Engineer: The target is a DUF2922 domain-containing protein from Bacillales: MNKTLELVFITEEGKNASLTVDNPLEPVDPAAVQAAMQVVIDENLFISPSGALTGIKSARVVSRGVEAVELGV

The starting binder is a nanobody: QVQLVESGGGLVQPGGSLRLSCAASGRDSNIDDFLETAWFRQAPGQGLEAVATIFRLFGLKYYADSVKGRFTISRDNSKNTLYLQMNSLRAEDTAVYYCAARNSRSNRYDYWGQGTLVTVSS

A model of the two together, with the target as the first chain:
Amino acid sequence: MNKTLELVFITEEGKNASLTVDNPLEPVDPAAVQAAMQVVIDENLFISPSGALTGIKSARVVSRGVEAVELGV
Amino acid sequence: QVQLVESGGGLVQPGGSLRLSCAASGRDSNIDDFLETAWFRQAPGQGLEAVATIFRLFGLKYYADSVKGRFTISRDNSKNTLYLQMNSLRAEDTAVYYCAARNSRSNRYDYWGQGTLVTVSS
Repeated sequence: MNKTLELVFITEEGKNASLTVDNPLEPVDPAAVQAAMQVVIDENLFISPSGALTGIKSARVVSRGVEAVELGV
Repeated sequence: QVQLVESGGGLVQPGGSLRLSCAASGRDSNIDDFLETAWFRQAPGQGLEAVATIFRLFGLKYYADSVKGRFTISRDNSKNTLYLQMNSLRAEDTAVYYCAARNSRSNRYDYWGQGTLVTVSS
């Protein structure tokens, strides 16, 4: 199962911008994620087409699972 | 003196795949040490667009909305090389693709490759 941590920020123009981390360490600590997102904003590391990152919007772990359907053919 | 050399461009049909490579060499060229390494592209008559970026900070990655789910940025430290895996290519992906790296805290990339042309046409 491949997991991705998606971090969604607010830009200067009020639009969303997202950054991701592949295969995040588990369990995901919400406080650590929030602190990391604030570091990204404070360091001004990424400037989106709609401006610099100015705020934190959300974070989520996205996973894709596959469950085989057994066929009796 | 960091040098970036792209390769892997070419002509491909829609729906096809290509993998671009960007080999880094020279003094202080360890690809893990850059603050950011990225692929940019420029289509004819268009401005420069950031396609995908790897940040040293936390291993964060960025993808432009137009390529999410189709392109994957990665690197291989043993080969000192940045990659862009491009799947499900479309005509609008036609562009010159540039590798770039940033080692300063300015909002500008310090090192640029010469570019490699990707043409997606039936």

Where does it sit?

Analyst: Every structure and outcome here is predicted, not measured. Numbering runs sequentially along each chain, without an antibody scheme. The site spans helix, strand and loop. In the binder's CDR2, L57 and F58 lie against the target helix, L60 and K61 meet the strand around target T20, and F55 and Y62 touch target loop residue F46. In CDR3, R105 forms a salt bridge with target E43.

Engineer: Binder L35, in CDR1, has no consistent target contact. Is the L35I variant a stronger binder?

Analyst: No, it is predicted to bind about as well. Isoleucine only grazes target L45, probably too little to matter. The starting sequence remains the working design.

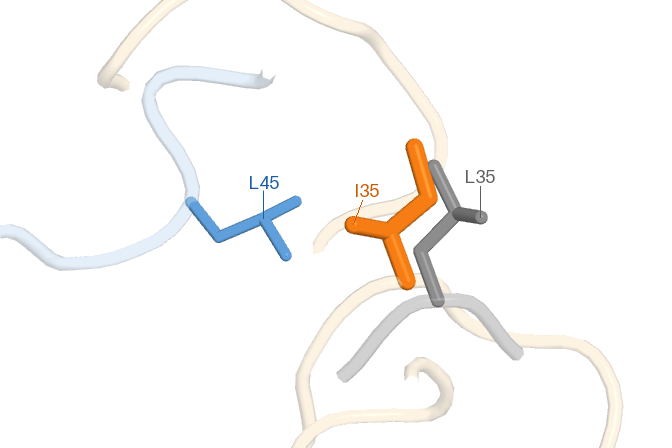
Binder L35I beside target L45, with the old side chain gray, the new one orange and target residues blue. The close-ups each come from a single predicted structure, whose polar contacts are dashed; the text goes by what most predictions agree on, which may be fewer bonds.

Engineer: Binder L57 rests on target V39, V40 and L45, while S106 in CDR3 makes no lasting contact. Should I expect L57F with S106A to boost binding?

Analyst: No, expect a decline. This candidate has no reliable pose, so contacts cannot explain the loss, and the pair alone cannot show which substitution is responsible.

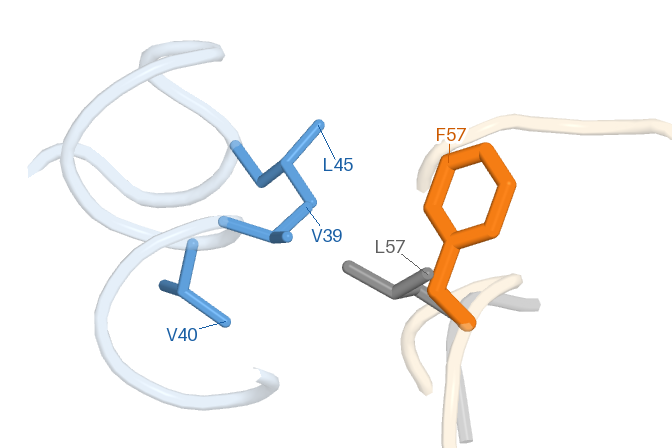
Binder L57F with target V39, V40 and L45.

Engineer: Binder F55 touches target F46, and binder F58 touches target A36. How's binding affected by F55Y with F58D?

Analyst: Very negatively, in the prediction, and no dependable pose emerges. Bringing a hydroxyl and a charge to nonpolar contacts may be costly, though their effects cannot be separated.

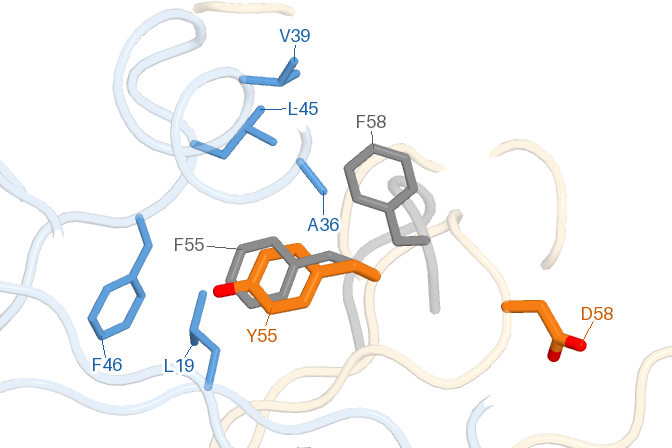
Binder F55Y and F58D laid onto the earlier design's pose, with target L19, A36, V39, L45 and F46.

Engineer: Back to binder L57, against target V39, V40 and L45. Which direction does binding move with L57F alone?

Analyst: Downward, as modelled, again without a trustworthy pose. So the decline does not need S106A. The larger ring may lack room among its present neighbours.

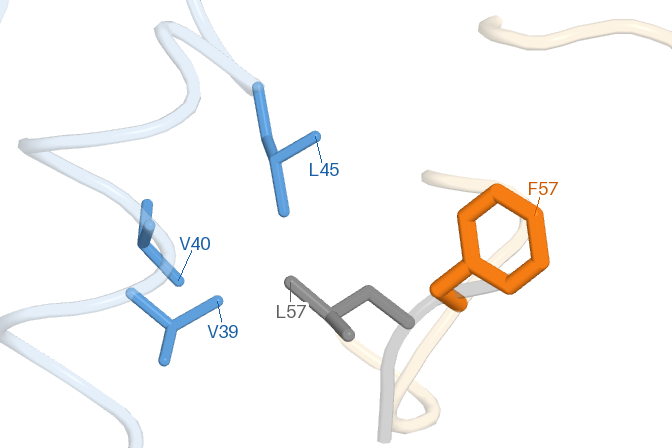
Binder L57F near target V39, V40 and L45.

Engineer: Binder F55 sits on target F46, and R108 in CDR3 has no stable target partner. State how F55L with R108Y alters the interaction.

Analyst: The predicted interaction is greatly enhanced, and this becomes the working design. Binder L55 meets target L45 and F46, while Y108 brushes target I47. Binder E36 now lies against target L45 and F46 and hydrogen-bonds to the I47 backbone. Some contacts go, including binder L57 on target V40 and the salt bridge from binder K61 to target D22. The smaller leucine may let the target loop settle closer, but neither substitution is isolated.

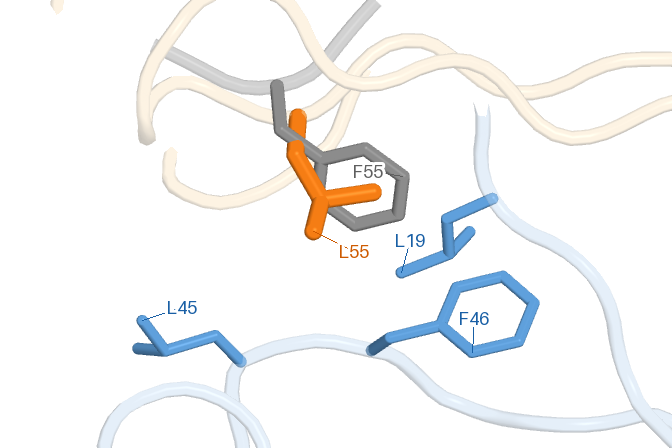
Binder F55L with target L19, L45 and F46.

Engineer: Binder E36, in CDR1, and L55 both touch target L45 and F46, and E36 bonds to the target's I47 backbone. Is the candidate with E36L and L55V a stronger binder?

Analyst: No, it is predicted to be far weaker. Both new residues still touch the target loop, but leucine's side chain cannot hydrogen-bond, and binder R102 loses its bond to the target's L45 backbone. Nonpolar contact seems a poor replacement for those bonds, though valine could also contribute.

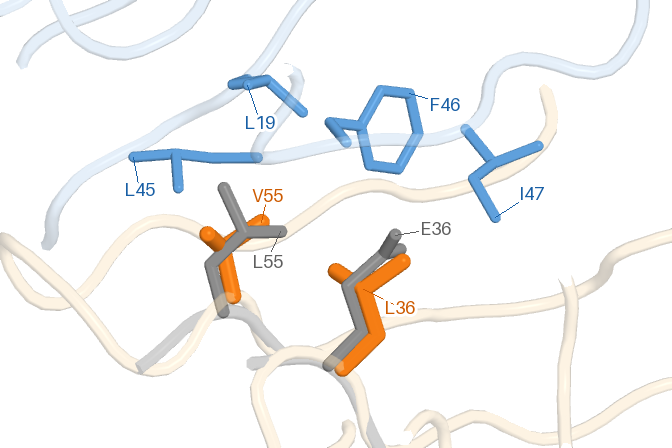
Binder E36L and L55V with target L19, L45, F46 and I47.

Engineer: Binder N107, in CDR3, hydrogen-bonds to target N44. Should I expect N107G to boost binding?

Analyst: No, expect a decline. Glycine gives up that bond and only skims target I47. Binder E36 also loses its bond to the I47 backbone, so the asparagine may help hold the loop contacts in register.

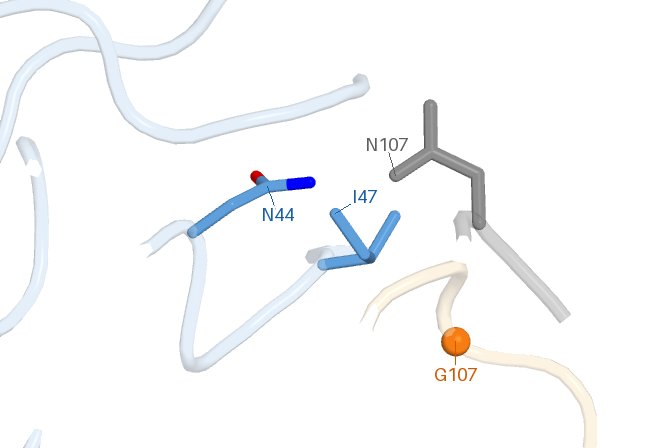
Binder N107G with target N44 and I47.

Engineer: Binder L55 touches target L45 and F46. Binder R105 lies against target E43, pairs with its charge, and bonds through its backbone to target N44. How's binding affected by L55R with R105Y?

Analyst: Negatively, by a large predicted margin, with no credible pose. Burying arginine against nonpolar residues is a plausible cause, but the tyrosine may share the blame.

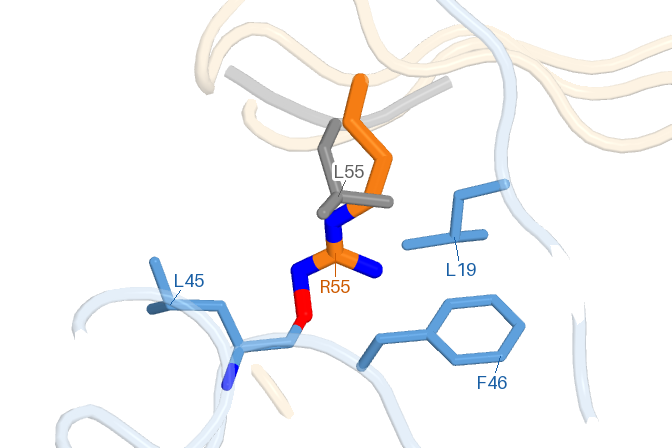
Binder L55R with target L19, L45 and F46.

Engineer: Binder L55 and L57 both contact target L45, and L55 also reaches target F46. Which direction does binding move with L55S and L57F?

Analyst: Sharply downward, in the model. Serine hardly reaches target L45 and leaves F46, while the phenylalanine meets only L45. Binder E36 and R102 lose their hold on that residue too. Serine is probably too small and polar here, although it does not come alone.

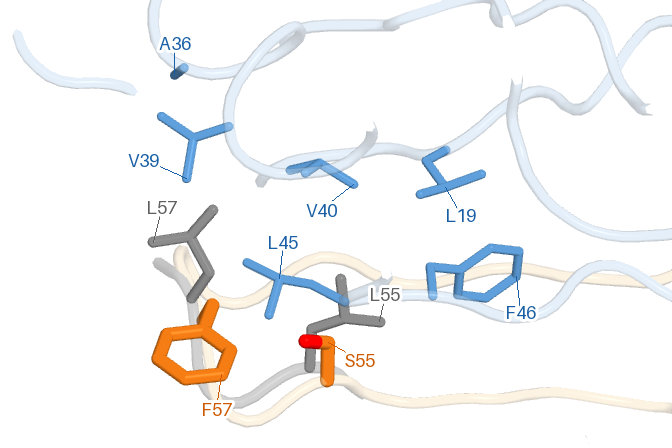
Binder L55S and L57F with target L19, A36, V39, V40, L45 and F46.

Engineer: Binder R105 has its salt bridge to target E43 and its backbone bond to target N44. State how R105N alters the interaction.

Analyst: It leaves the predicted interaction essentially unaltered. Asparagine drops the E43 contacts but keeps the backbone bond, suggesting the salt bridge adds little. The working design keeps R105.

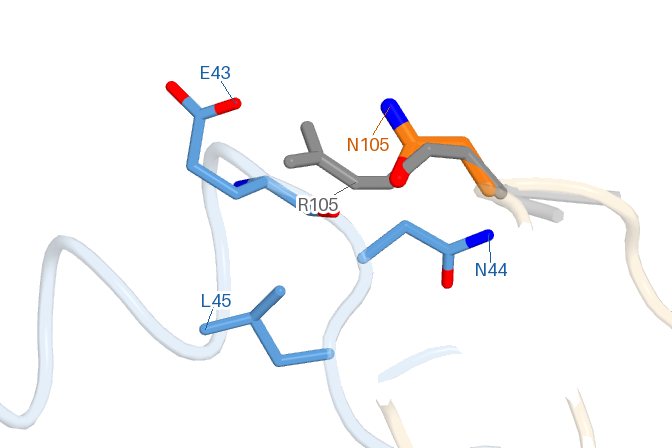
Binder R105N with target E43, N44 and L45.

Engineer: Binder Y108 makes glancing contact with target I47. Is the Y108G variant a stronger binder?

Analyst: No, it is expected to bind about as well, and Y108 stays. Glycine grazes the same residue, so the ring looks dispensable. That points toward F55L for the earlier gain, though removing R108 could also have helped.

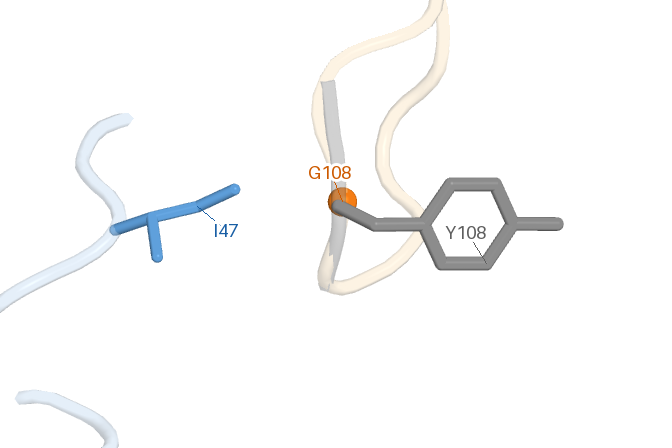
Binder Y108G with target I47.

Engineer: Binder R102, in CDR3, hydrogen-bonds to the backbone of target N44 and L45 and leans on target I47. Should I expect R102M to boost binding?

Analyst: No, expect a steep decline. Methionine keeps no regular target contact, and binder E36 loses its bond to the target's I47 backbone. Arginine's hydrogen-bond donors likely anchor this loop, and methionine's side chain has none.

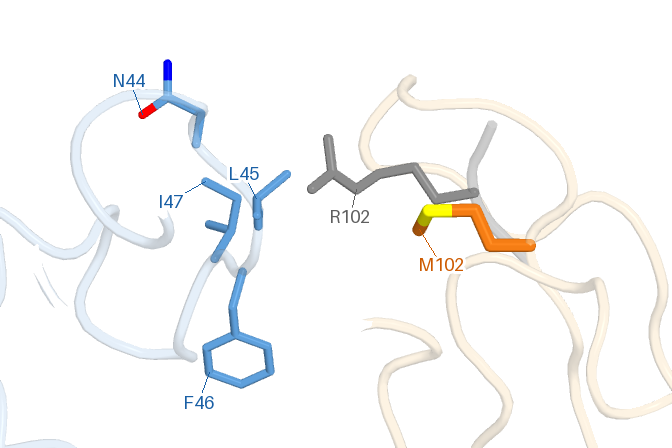
Binder R102M with target N44, L45, F46 and I47.

Engineer: Binder T37, in CDR1, has no persistent target contact, while L55 rests on target L45 and F46. How's binding affected by T37M with L55S?

Analyst: Very negatively, as computed, and the pose is uncertain. Both candidates carrying L55S fare badly, which fits a need for nonpolar contact there, but T37M may do its own harm.

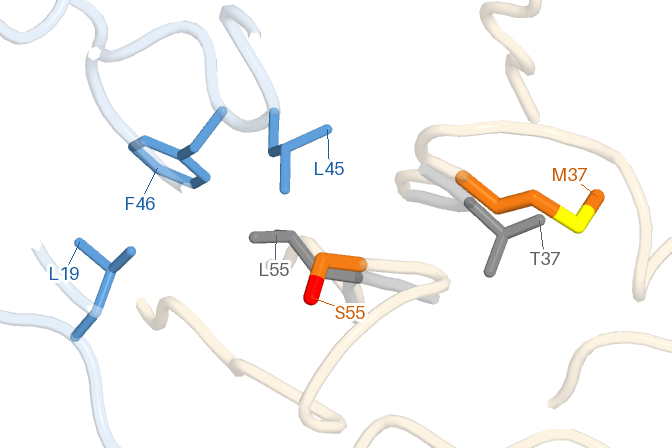
Binder T37M and L55S with target L19, L45 and F46.

Engineer: Binder Y62, in CDR2, lies against target F46 and P49. Which direction does binding move with Y62L?

Analyst: Far downward, by prediction. There is no reliable pose to inspect, but a flat aromatic ring plausibly fits against phenylalanine and proline in a way branched leucine cannot.

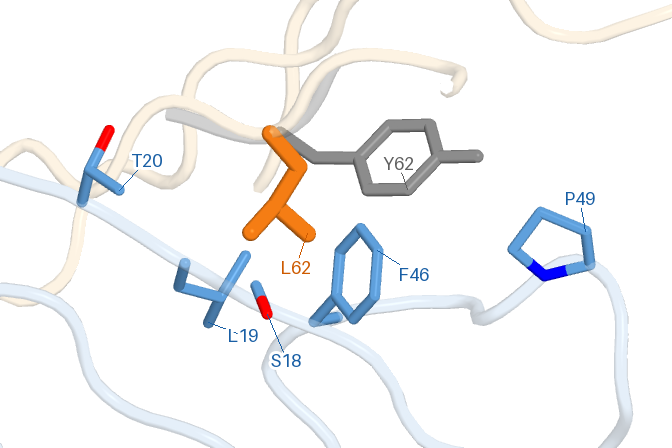
Binder Y62L laid onto the earlier design's pose, with target S18, L19, T20, F46 and P49.

Engineer: Binder L35 now brushes target L45, and binder L57 sits against it. State how L35I with L57P alters the interaction.

Analyst: The modelled interaction is greatly diminished. Both new residues rest on target L45, so the contacts don't explain it. Since L35I was neutral in the starting design, I suspect proline strains the CDR2 backbone.

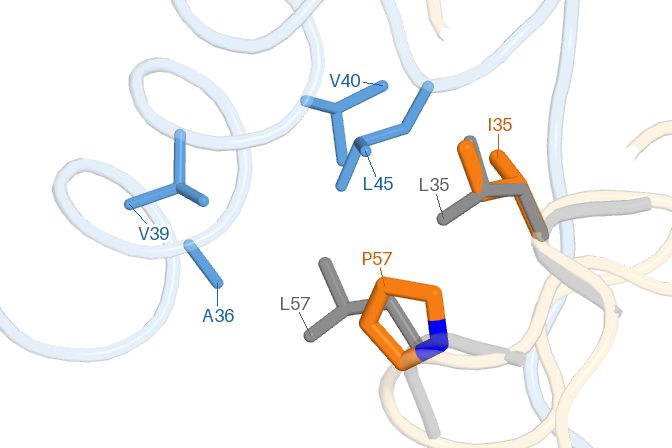
Binder L35I and L57P with target A36, V39, V40 and L45.

Engineer: Binder L60 covers target strand residues L7, L19 and V21. Is the L60F variant a stronger binder?

Analyst: No, predicted binding is about the same. Phenylalanine keeps those contacts and adds target V40, while binder L57 gains target V39. Leucine apparently covers this patch well enough, and it stays.

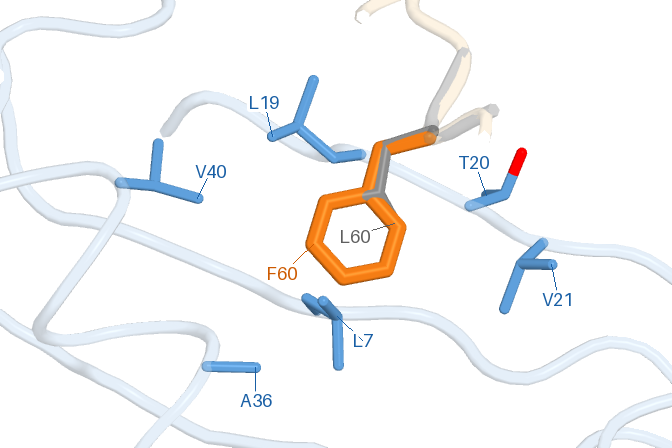
Binder L60F with target L7, L19, T20, V21, A36 and V40.

Engineer: In the working design, with L55 and Y108, binder L57 touches just target L45. Should I expect L57F to boost binding?

Analyst: Yes, a boost is predicted, and this becomes the working design. The ring spans target A36, V39, V40 and L45, linking helix and loop, although binder F58 leaves target A36 and binder R102 loses its bond to target L45. The same substitution hurt the starting design. Perhaps leucine at binder position 55 leaves room that phenylalanine did not, while keeping contacts that serine cannot.

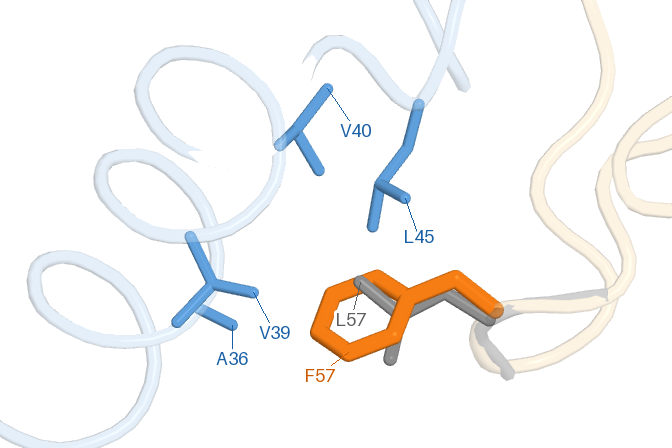
Binder L57F with target A36, V39, V40 and L45.

Engineer: Binder N107 hydrogen-bonds to target N44. Which direction does binding move with N107Y?

Analyst: Downward, in the prediction. Tyrosine lies against target N44 without the hydrogen bond, though binder R102 regains its bond to target L45. Glycine also lost ground here, so the small amide's bond probably matters more than bulk.

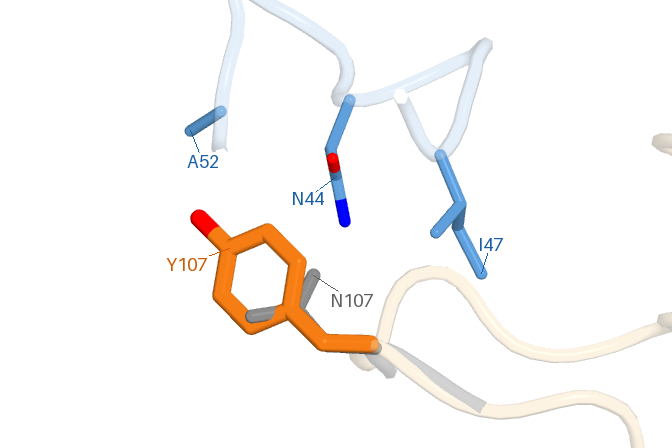
Binder N107Y with target N44, I47 and A52.

Engineer: Binder K61 shares a backbone-to-backbone hydrogen bond with target T20. State how K61Q alters the interaction.

Analyst: The computed interaction is about unchanged. Glutamine keeps the bond, as one would expect when the side chain takes no part in it. The working design retains K61.

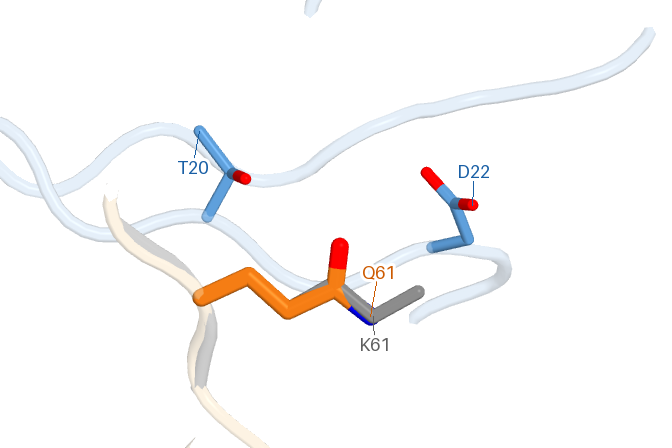
Binder K61Q with target T20 and D22.

Engineer: Which design comes out best overall?

Analyst: The one carrying F55L, L57F and R108Y. It has a confidently modelled interface and is predicted to bind far better than the start: QVQLVESGGGLVQPGGSLRLSCAASGRDSNIDDFLETAWFRQAPGQGLEAVATILRFFGLKYYADSVKGRFTISRDNSKNTLYLQMNSLRAEDTAVYYCAARNSRSNYYDYWGQGTLVTVSS

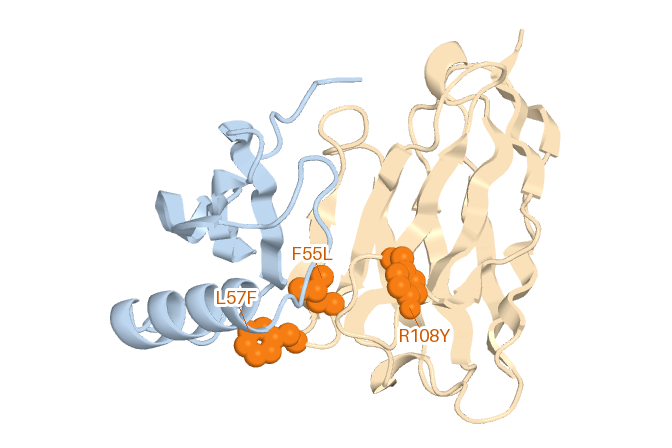
The whole final complex, with the target pale blue, the binder pale orange and the side chains changed by F55L, L57F and R108Y as orange spheres.

Engineer: What does this target want from a binder?

Analyst: The predictions favor closely fitted nonpolar side chains in CDR2. That means leucine at 55 against target L45 and F46, tyrosine at 62 against target F46 and P49, and either leucine or phenylalanine at 60 over the strands. Phenylalanine at 57 reaches the target helix, but among these candidates it helps only alongside L55 and Y108.

They also favor hydrogen bonds to the target loop: binder E36 and R102 to its backbone, and binder N107 to target N44. Binder positions 61 and 105 tolerate replacements that keep their backbone bonds, and 108 needs no ring.

They argue against trading those loop-binding polar side chains for nonpolar ones, or removing the ring at 62. With less certainty, since the substitutions came in pairs, they also advise avoiding polar or charged residues at binder positions 55 and 58, and proline at 57.